# Reading the interface between a minibinder and an LGFP repeat protein

The surface covered by this binder consists of a short stretch of helix, the loop that follows it, and a nearby strand whose backbone is available for hydrogen bonding. It belongs to an LGFP repeat-containing protein from Actinomycetes.

Target sequence: MTAIDDKWTQVEWIGAPADAGAGAAEGPEPDGRGRSRDYQNGSIFWSPQTGAHEVHGGIRVCYARLGGTGGFLGYPVTDETGTPDGVGRYNHFEGGSVYWTPATDAHEVHGAIRDLWASMGWERSYLGYPVSDESGSPQSRYSTFQHGRITWTPSGGAVADHSQSYGDDNVGEAV

Starting minibinder, 69 residues long: DFDNYGAKAAVESGDIVIMVYDPYEGDVEDEYNVVVFEKLPNGAYKALKIAKNVKKEDLPEEVRKALDQ

This is the structural model for those sequences.
Amino acid sequence: MTAIDDKWTQVEWIGAPADAGAGAAEGPEPDGRGRSRDYQNGSIFWSPQTGAHEVHGGIRVCYARLGGTGGFLGYPVTDETGTPDGVGRYNHFEGGSVYWTPATDAHEVHGAIRDLWASMGWERSYLGYPVSDESGSPQSRYSTFQHGRITWTPSGGAVADHSQSYGDDNVGEAV
Amino acid sequence: DFDNYGAKAAVESGDIVIMVYDPYEGDVEDEYNVVVFEKLPNGAYKALKIAKNVKKEDLPEEVRKALDQ
Repeated sequence: MTAIDDKWTQVEWIGAPADAGAGAAEGPEPDGRGRSRDYQNGSIFWSPQTGAHEVHGGIRVCYARLGGTGGFLGYPVTDETGTPDGVGRYNHFEGGSVYWTPATDAHEVHGAIRDLWASMGWERSYLGYPVSDESGSPQSRYSTFQHGRITWTPSGGAVADHSQSYGDDNVGEAV
Repeated sequence: DFDNYGAKAAVESGDIVIMVYDPYEGDVEDEYNVVVFEKLPNGAYKALKIAKNVKKEDLPEEVRKALDQ
């Protein structure tokens, strides 16, 4: 009956609604812009502007860590989709993107860094997949990719470099 | 292979490099993304301008010629 229920019929692999908890029934998001429901294997989010889209797996964990719909990403504007090379997965959101591979885990890219990365062909660019969330100070932001980094500053804009590989395994763990 | 970070073509004039990308890898012929970079002393490239989904006919002639090579 609802847009979320209609979406659910298209993604039956997501399973039944969660047995308990706040998300077990479809309900409003705290920001007042949309609604969501939790399922055994993911969540569906809806707003009038974005429609209903699912988020699951490692990308869902990343999305929750970043504040979900209440964070800078806002609502998903795509379902989780496979990348053309068959290695990774992604969702696009109102405020950015989250990309995942088994080697890199899920990481966001947004803002001017995302604009440059996207224009170069996203994960198909020489940079490859993101291996970190955006980091740095308020005056100097950067995102690290498998084969380089994009840095952003208010005065210098987005700057791409070609660095050594920044590890496409677990960041911050040696073994 | 180009030593131009995966671009289909690059045109240099002093410190300015116009790099042309094919994000569709030929699926949409004659559409390209164009980034105008400034080469920095440290070897990085500062993005000055991004133009997405530019038709080949709308590219500067020097860039079109580079694509045809």

All the structures and binding effects described here are computed, and none has been measured.

The target's helix presents D115, L116, A118, S119 and M120, its loop carries R124, S125 and Y126, and its strand includes G156 and A158 through H162. The binder pairs its fourth strand with that target strand and gathers its own V35, F37, A47 and I50 around target L116. Each design is made from the best one so far, called the baseline, and compared with it.

## The paired strands and the neighboring helix

What does Y45→L do in the binder's fourth strand? It is predicted to be harmless but no real help, so the baseline stays. Tyrosine and leucine both hold target A160 through a backbone-to-backbone hydrogen bond, which probably explains why the side chain matters little. Elsewhere, binder P23 gains a backbone hydrogen bond to target R124.

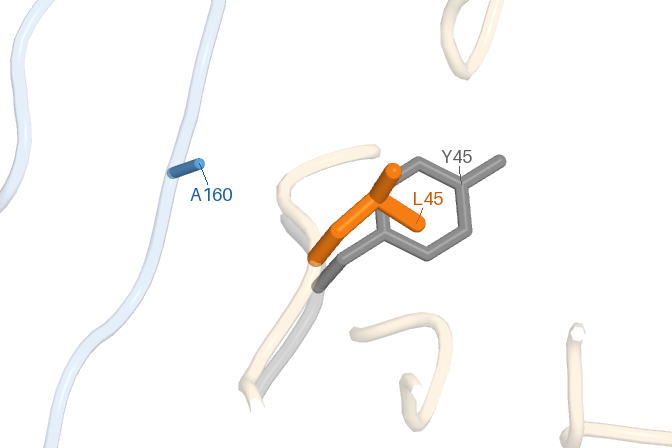
Binder Y45→L beside target A160, with the old side chain in gray, the new one in orange and the target in blue. In every panel, a dashed line is a polar contact in that particular model; some don't hold up in repeat predictions, and the text doesn't count them.

And if Y45→L comes together with K46→R? This design is predicted to bind more tightly, and both mutations enter the baseline. L45 keeps its backbone bond. Arginine lies against target G156 and V159, as lysine does, but also hydrogen-bonds to the backbone of G156. Since Y45→L alone changes little, the gain likely comes from arginine, whose guanidinium group suits a backbone carbonyl. The improvement comes even though binder E25 loses its salt bridge to target R124.

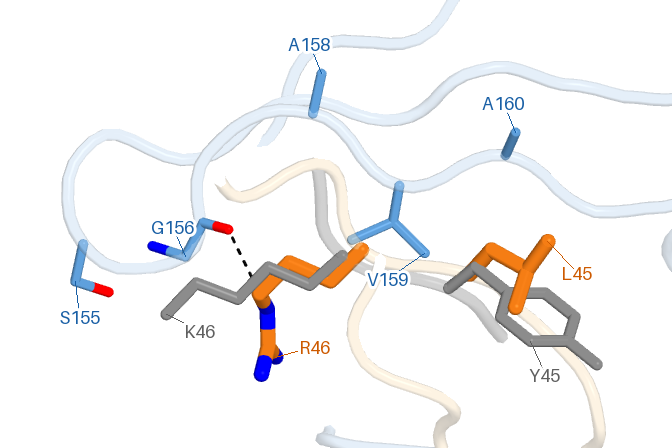
Binder K46→R and Y45→L alongside target S155, G156, A158, V159 and A160.

What should we expect from Y24→H in a loop and A47→Q in the fourth strand? Predicted binding is about the same, and neither is kept. Where tyrosine only grazes target R124, histidine hydrogen-bonds to it and rests against both R124 and G121. Glutamine preserves alanine's contact with target L116 and its backbone bond to A158, while adding packing against A158. The contacts do not explain why these additions bring no benefit.

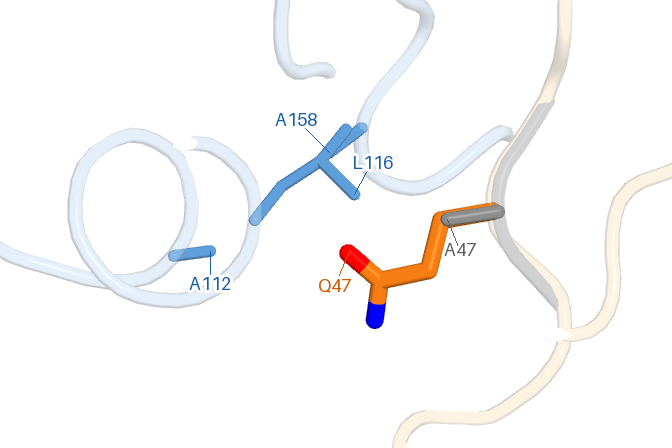
Binder A47→Q among target A112, L116 and A158.

How does the complex respond to V35→I in the third strand, combined with R46→E? The pair is predicted to destabilize it greatly and is dropped. In the baseline, V35 touches target L116 and R46 bonds to G156, but this design cannot be placed reliably on the target. Glutamate cannot donate arginine's hydrogen bond, and isoleucine might crowd L116. Either or both could be responsible.

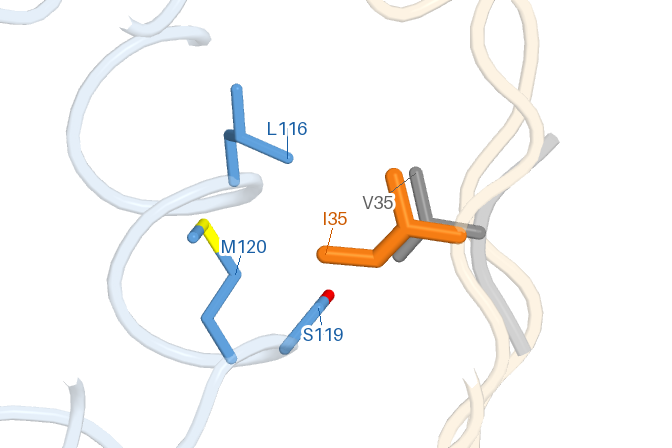
Binder V35→I near target L116, S119 and M120, with the variant superimposed on the earlier design's pose.

Does K52→M, farther along the fourth strand, make a difference? The predicted effect is neutral, and the baseline retains lysine. That lysine only brushes D115 and S119 on the target helix, whereas methionine settles against S119. A small polar serine may offer a nonpolar side chain little to gain.

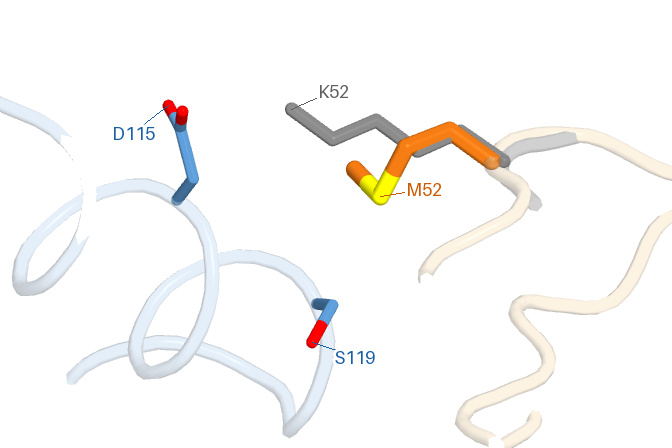
Binder K52→M opposite target D115 and S119.

What about Y21→I in the second strand with A44→L in the fourth? Together they are expected to hurt badly, so the baseline stands. Y21 ordinarily leans on target M120, and A44 sits just within reach of target V159, A160 and D161. No dependable binding arrangement emerges for the mutant, and this design alone cannot separate the loss of a ring at 21 from added bulk at 44.

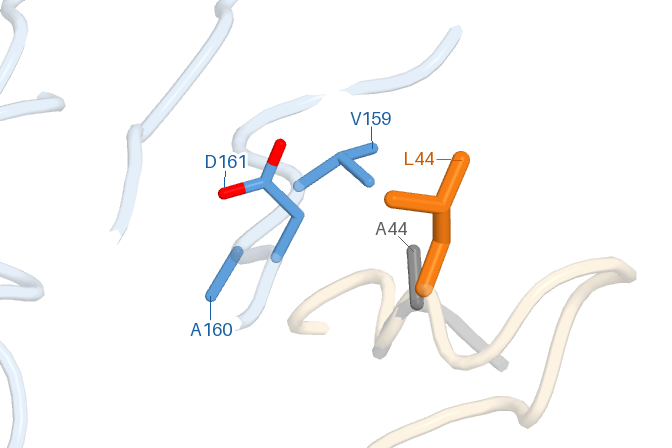
Binder A44→L next to target V159, A160 and D161.

What happens when K52→M is joined by the reversal R46→K? The design is predicted to bind more weakly and is set aside. Methionine again meets target S119, while lysine still touches G156 and V159 but lacks the hydrogen bond to G156. Because K52→M alone is neutral on this baseline, that missing bond is the likely cost.

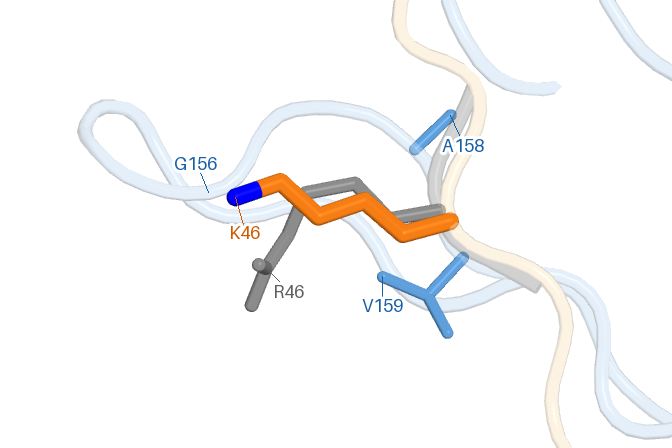
Binder R46→K against target G156, A158 and V159.

How does Y21→I fare by itself? It is predicted to be harmless, with no gain to carry forward. Isoleucine still reaches target M120, although the binder shifts: its V35 leaves target L116, its L40 leaves V159, and its I50 meets S119. This suggests that the earlier double mutant suffers from A44→L, either alone or in combination with Y21→I.

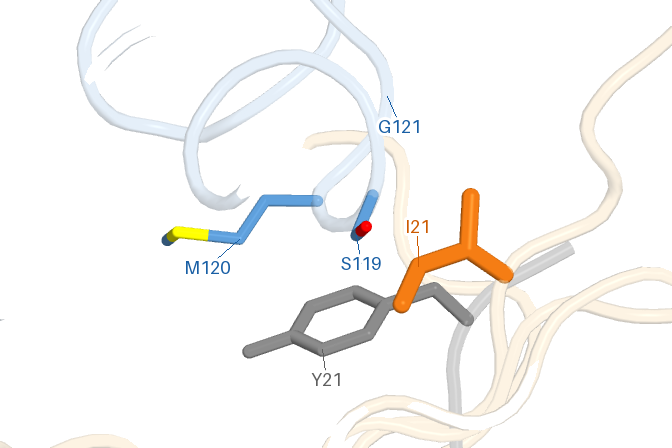
Binder Y21→I near target S119, M120 and G121.

What follows from N33→Y in the third strand together with A44→K? The predicted effect is strongly negative, and both are discarded. Baseline N33 nestles against target S119 and hydrogen-bonds to its backbone, a geometry tyrosine is unlikely to reproduce. Lysine puts a long side chain where alanine skims the target strand. With no trustworthy placement for the mutant, we cannot divide the blame, though both designs that enlarge A44 fare poorly.

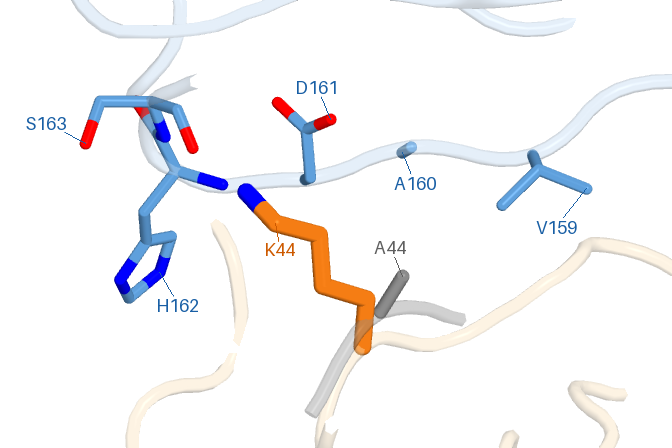
Binder A44→K beside target V159 through S163, with the variant overlaid on the earlier design's pose.

## The binder's loops

What do the loop mutations Y5→E and E25→D bring? They are predicted to be very harmful as a pair, and the baseline is unchanged. Y5 lies against target M120, Y126, D161 and H162, whereas glutamate finds no lasting partner, and the binder moves. Aspartate at 25 keeps the contact with target R124 and even forms a salt bridge. Losing the aromatic ring is therefore the more plausible cause, although neither mutation is tested alone.

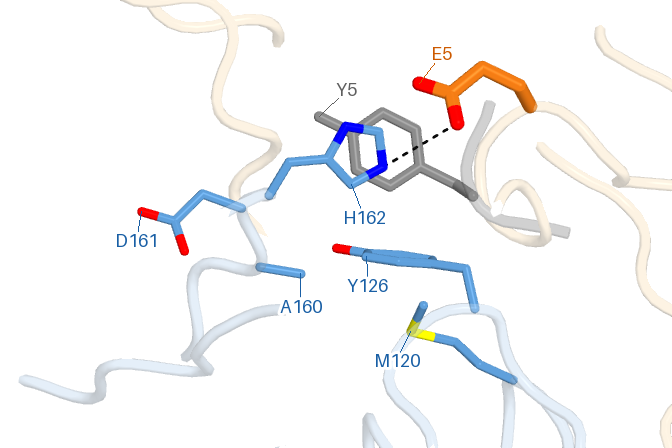
Binder Y5→E with target M120, Y126, A160, D161 and H162.

And D3→F, in the same N-terminal loop as Y5? This design is predicted to bind much more tightly and becomes the baseline. Aspartate has no persistent contact, but phenylalanine fits against target Y126, D161 and H162. A ring probably suits the tyrosine and histidine there, and removing a negative charge near D161 may also help.

Other binder residues adjust. Y5 trades target H162 for S125, Y21 adds contact with S119, and E25 recovers its salt bridge to R124.

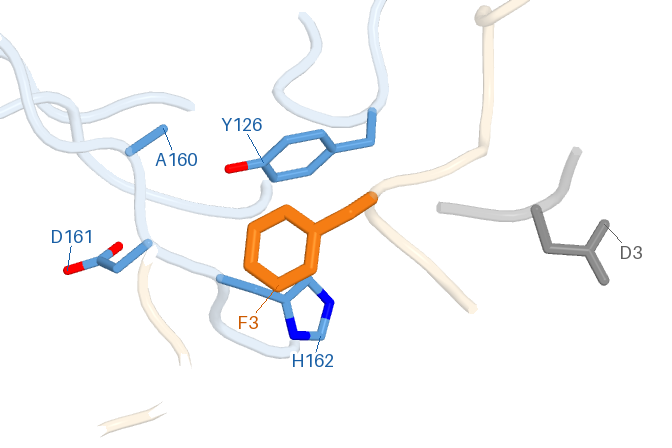
Binder D3→F by target Y126, A160, D161 and H162, with the old binder superimposed on the new pose.

## The face over the target helix

What does K52→M do with F3 in place? Here it is predicted to destabilize the complex severely, and lysine stays. Locally, we again see a glancing lysine replaced by a methionine against target S119. Across the interface, however, binder F3 loses target Y126 and D161, and binder F2 loses H162. These losses may account for the penalty, though how position 52 causes them is unclear. A mutation that is neutral on one baseline need not be neutral on another.

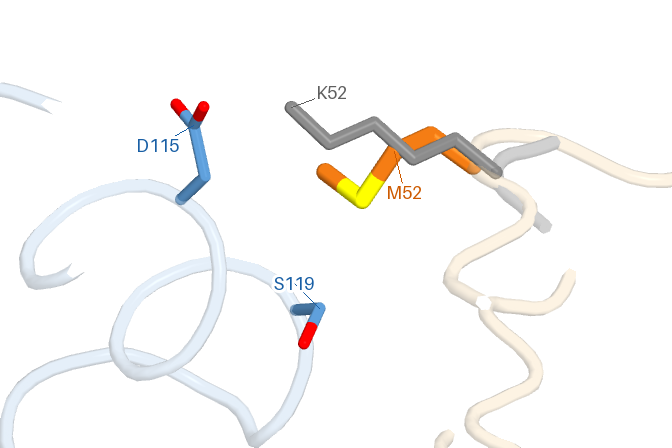
Binder K52→M beside target helix residues D115 and S119.

How about K52→F, accompanied by F37→Y in the third strand? Predicted binding is far weaker, so neither is adopted. Tyrosine keeps position 37 on target L116, and phenylalanine at 52 covers D115, A118 and S119, more of the helix than lysine reaches. Yet binder F2 and F3 give up the same contacts as in the previous design. The added helix coverage apparently cannot make up for that.

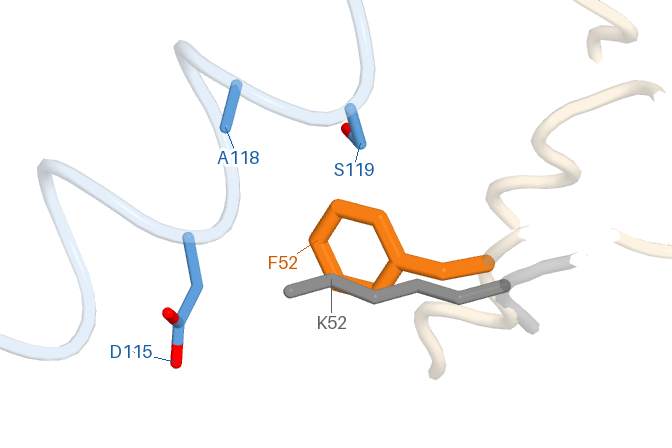
Binder K52→F facing target D115, A118 and S119.

Where does Y21→K take us? It is expected to hurt a great deal, and tyrosine is retained. The ring rests on target S119 and M120, while lysine holds on to nothing consistently. The binder repositions, its F3 leaving target Y126, D161 and H162 and its Y24 reaching target P84 and Y90. Given that isoleucine is tolerated on an earlier baseline, position 21 seems to need nonpolar surface for M120, though not necessarily a ring.

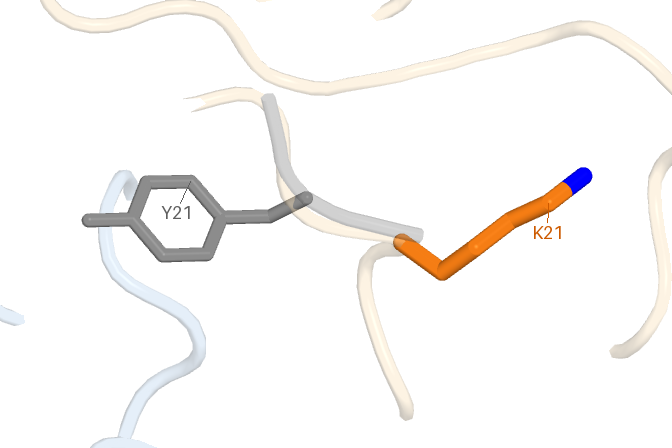
Binder Y21→K, with the old binder overlaid on the new pose and no target residue near enough to be drawn.

## The target strand and the patch around Y126

What is the effect of F3→K? It is predicted to be harmful, and phenylalanine stays. Lysine makes no stable contact in place of the ring's packing against target Y126, D161 and H162, and binder F2 also loses H162. A positive charge might seem a natural partner for D161, but no salt bridge appears. With both aspartate and lysine faring worse, phenylalanine's advantage probably lies largely in packing.

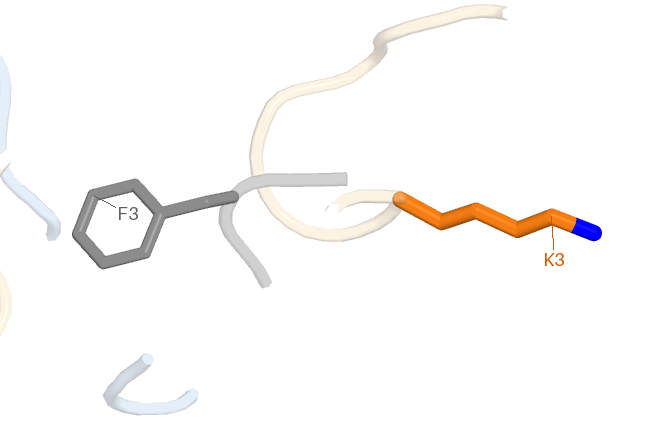
Binder F3→K, with the old binder placed on the new pose and no target residue within drawing range.

What if the fourth strand takes both R46→N and I50→L? The predicted effect is large and negative, and the baseline holds. Asparagine still touches target V159 but lacks the hydrogen bond to G156, perhaps because it is too short. Leucine keeps isoleucine's contact with target L116 and adds D115. The binder also shifts, and F3 comes away from its patch. This fits a preference for arginine at 46, but I50→L may contribute.

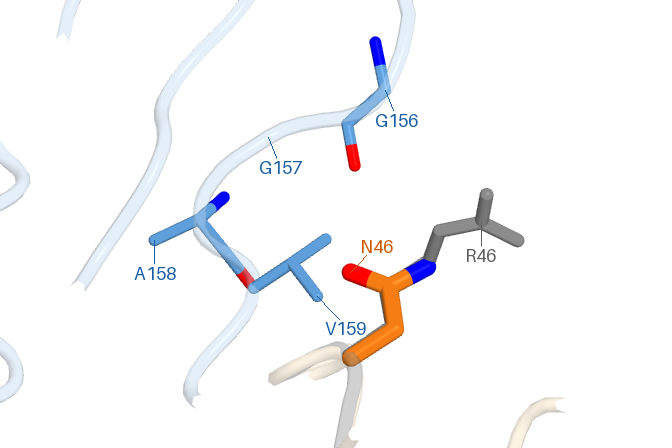
Binder R46→N along target G156, G157, A158 and V159.

How does the larger ring of Y5→W affect things? Binding is predicted to stay about level, so tyrosine remains. Y5 contacts target S125 and Y126, while tryptophan spreads over Y126, A160, D161 and H162, and binder N4 gains a backbone hydrogen bond to H162. Meanwhile, binder F3 loses Y126 and D161, and F2 loses H162. The rings seem to compete for one surface, so that gains and losses cancel.

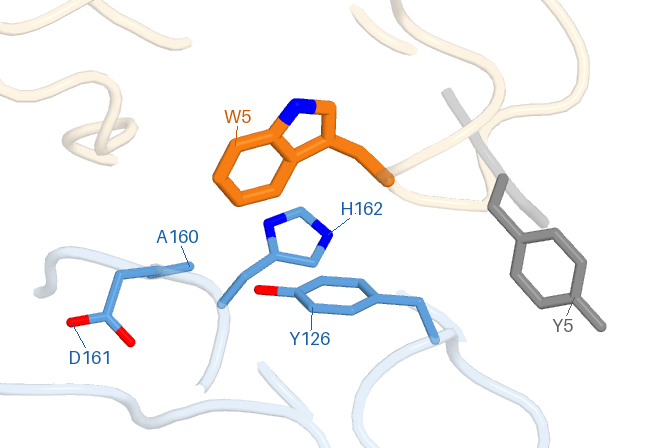
Binder Y5→W with target Y126, A160, D161 and H162, the old binder being superimposed on the new pose.

## The whole interface

The best design overall carries D3→F, Y45→L and K46→R. It is predicted to bind much more tightly than the starting design, and its interface is modelled with confidence.

Its sequence is: DFFNYGAKAAVESGDIVIMVYDPYEGDVEDEYNVVVFEKLPNGALRALKIAKNVKKEDLPEEVRKALDQ

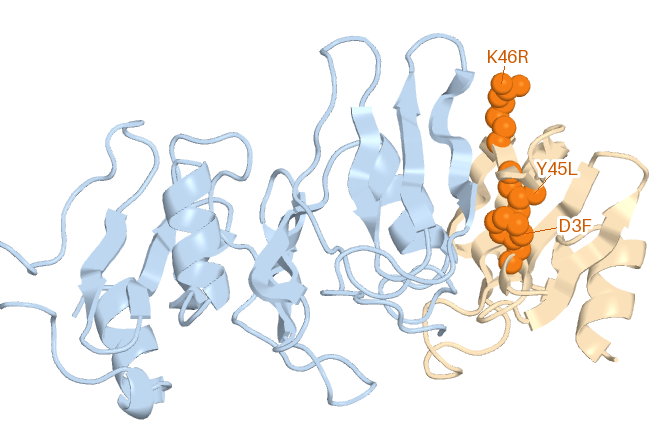
The whole final complex, with the target in pale blue, the binder in pale orange and the side chains changed by D3→F, Y45→L and K46→R as orange spheres.

What, then, does this target want from a binder? The predictions favor a paired strand, with binder positions 45 and 47 bonding through their backbones to target A160 and A158. Those side chains have some freedom, while position 46 does best with an arginine that reaches the backbone of target G156.

Over the helix, the favored design keeps nonpolar side chains at binder positions 35, 37 and 50 around target L116, an aromatic or aliphatic one at 21 against M120, and asparagine at 33 bonding to the backbone of S119. In the loops, binder P23 and E25 engage target R124. The largest predicted gain comes from phenylalanine at binder position 3 on target Y126, D161 and H162, with a neighboring aromatic residue at 5.

The predictions argue against the charged residues tried at binder positions 3 and 21, and against methionine at 52 once F3 is present. Less certainly, because the mutations come in pairs, they disfavor glutamate at 5, phenylalanine at 52 and bulk at 33 or 44. They also favor checking the whole interface after each mutation, since a new local contact can come at the expense of the N-terminal packing.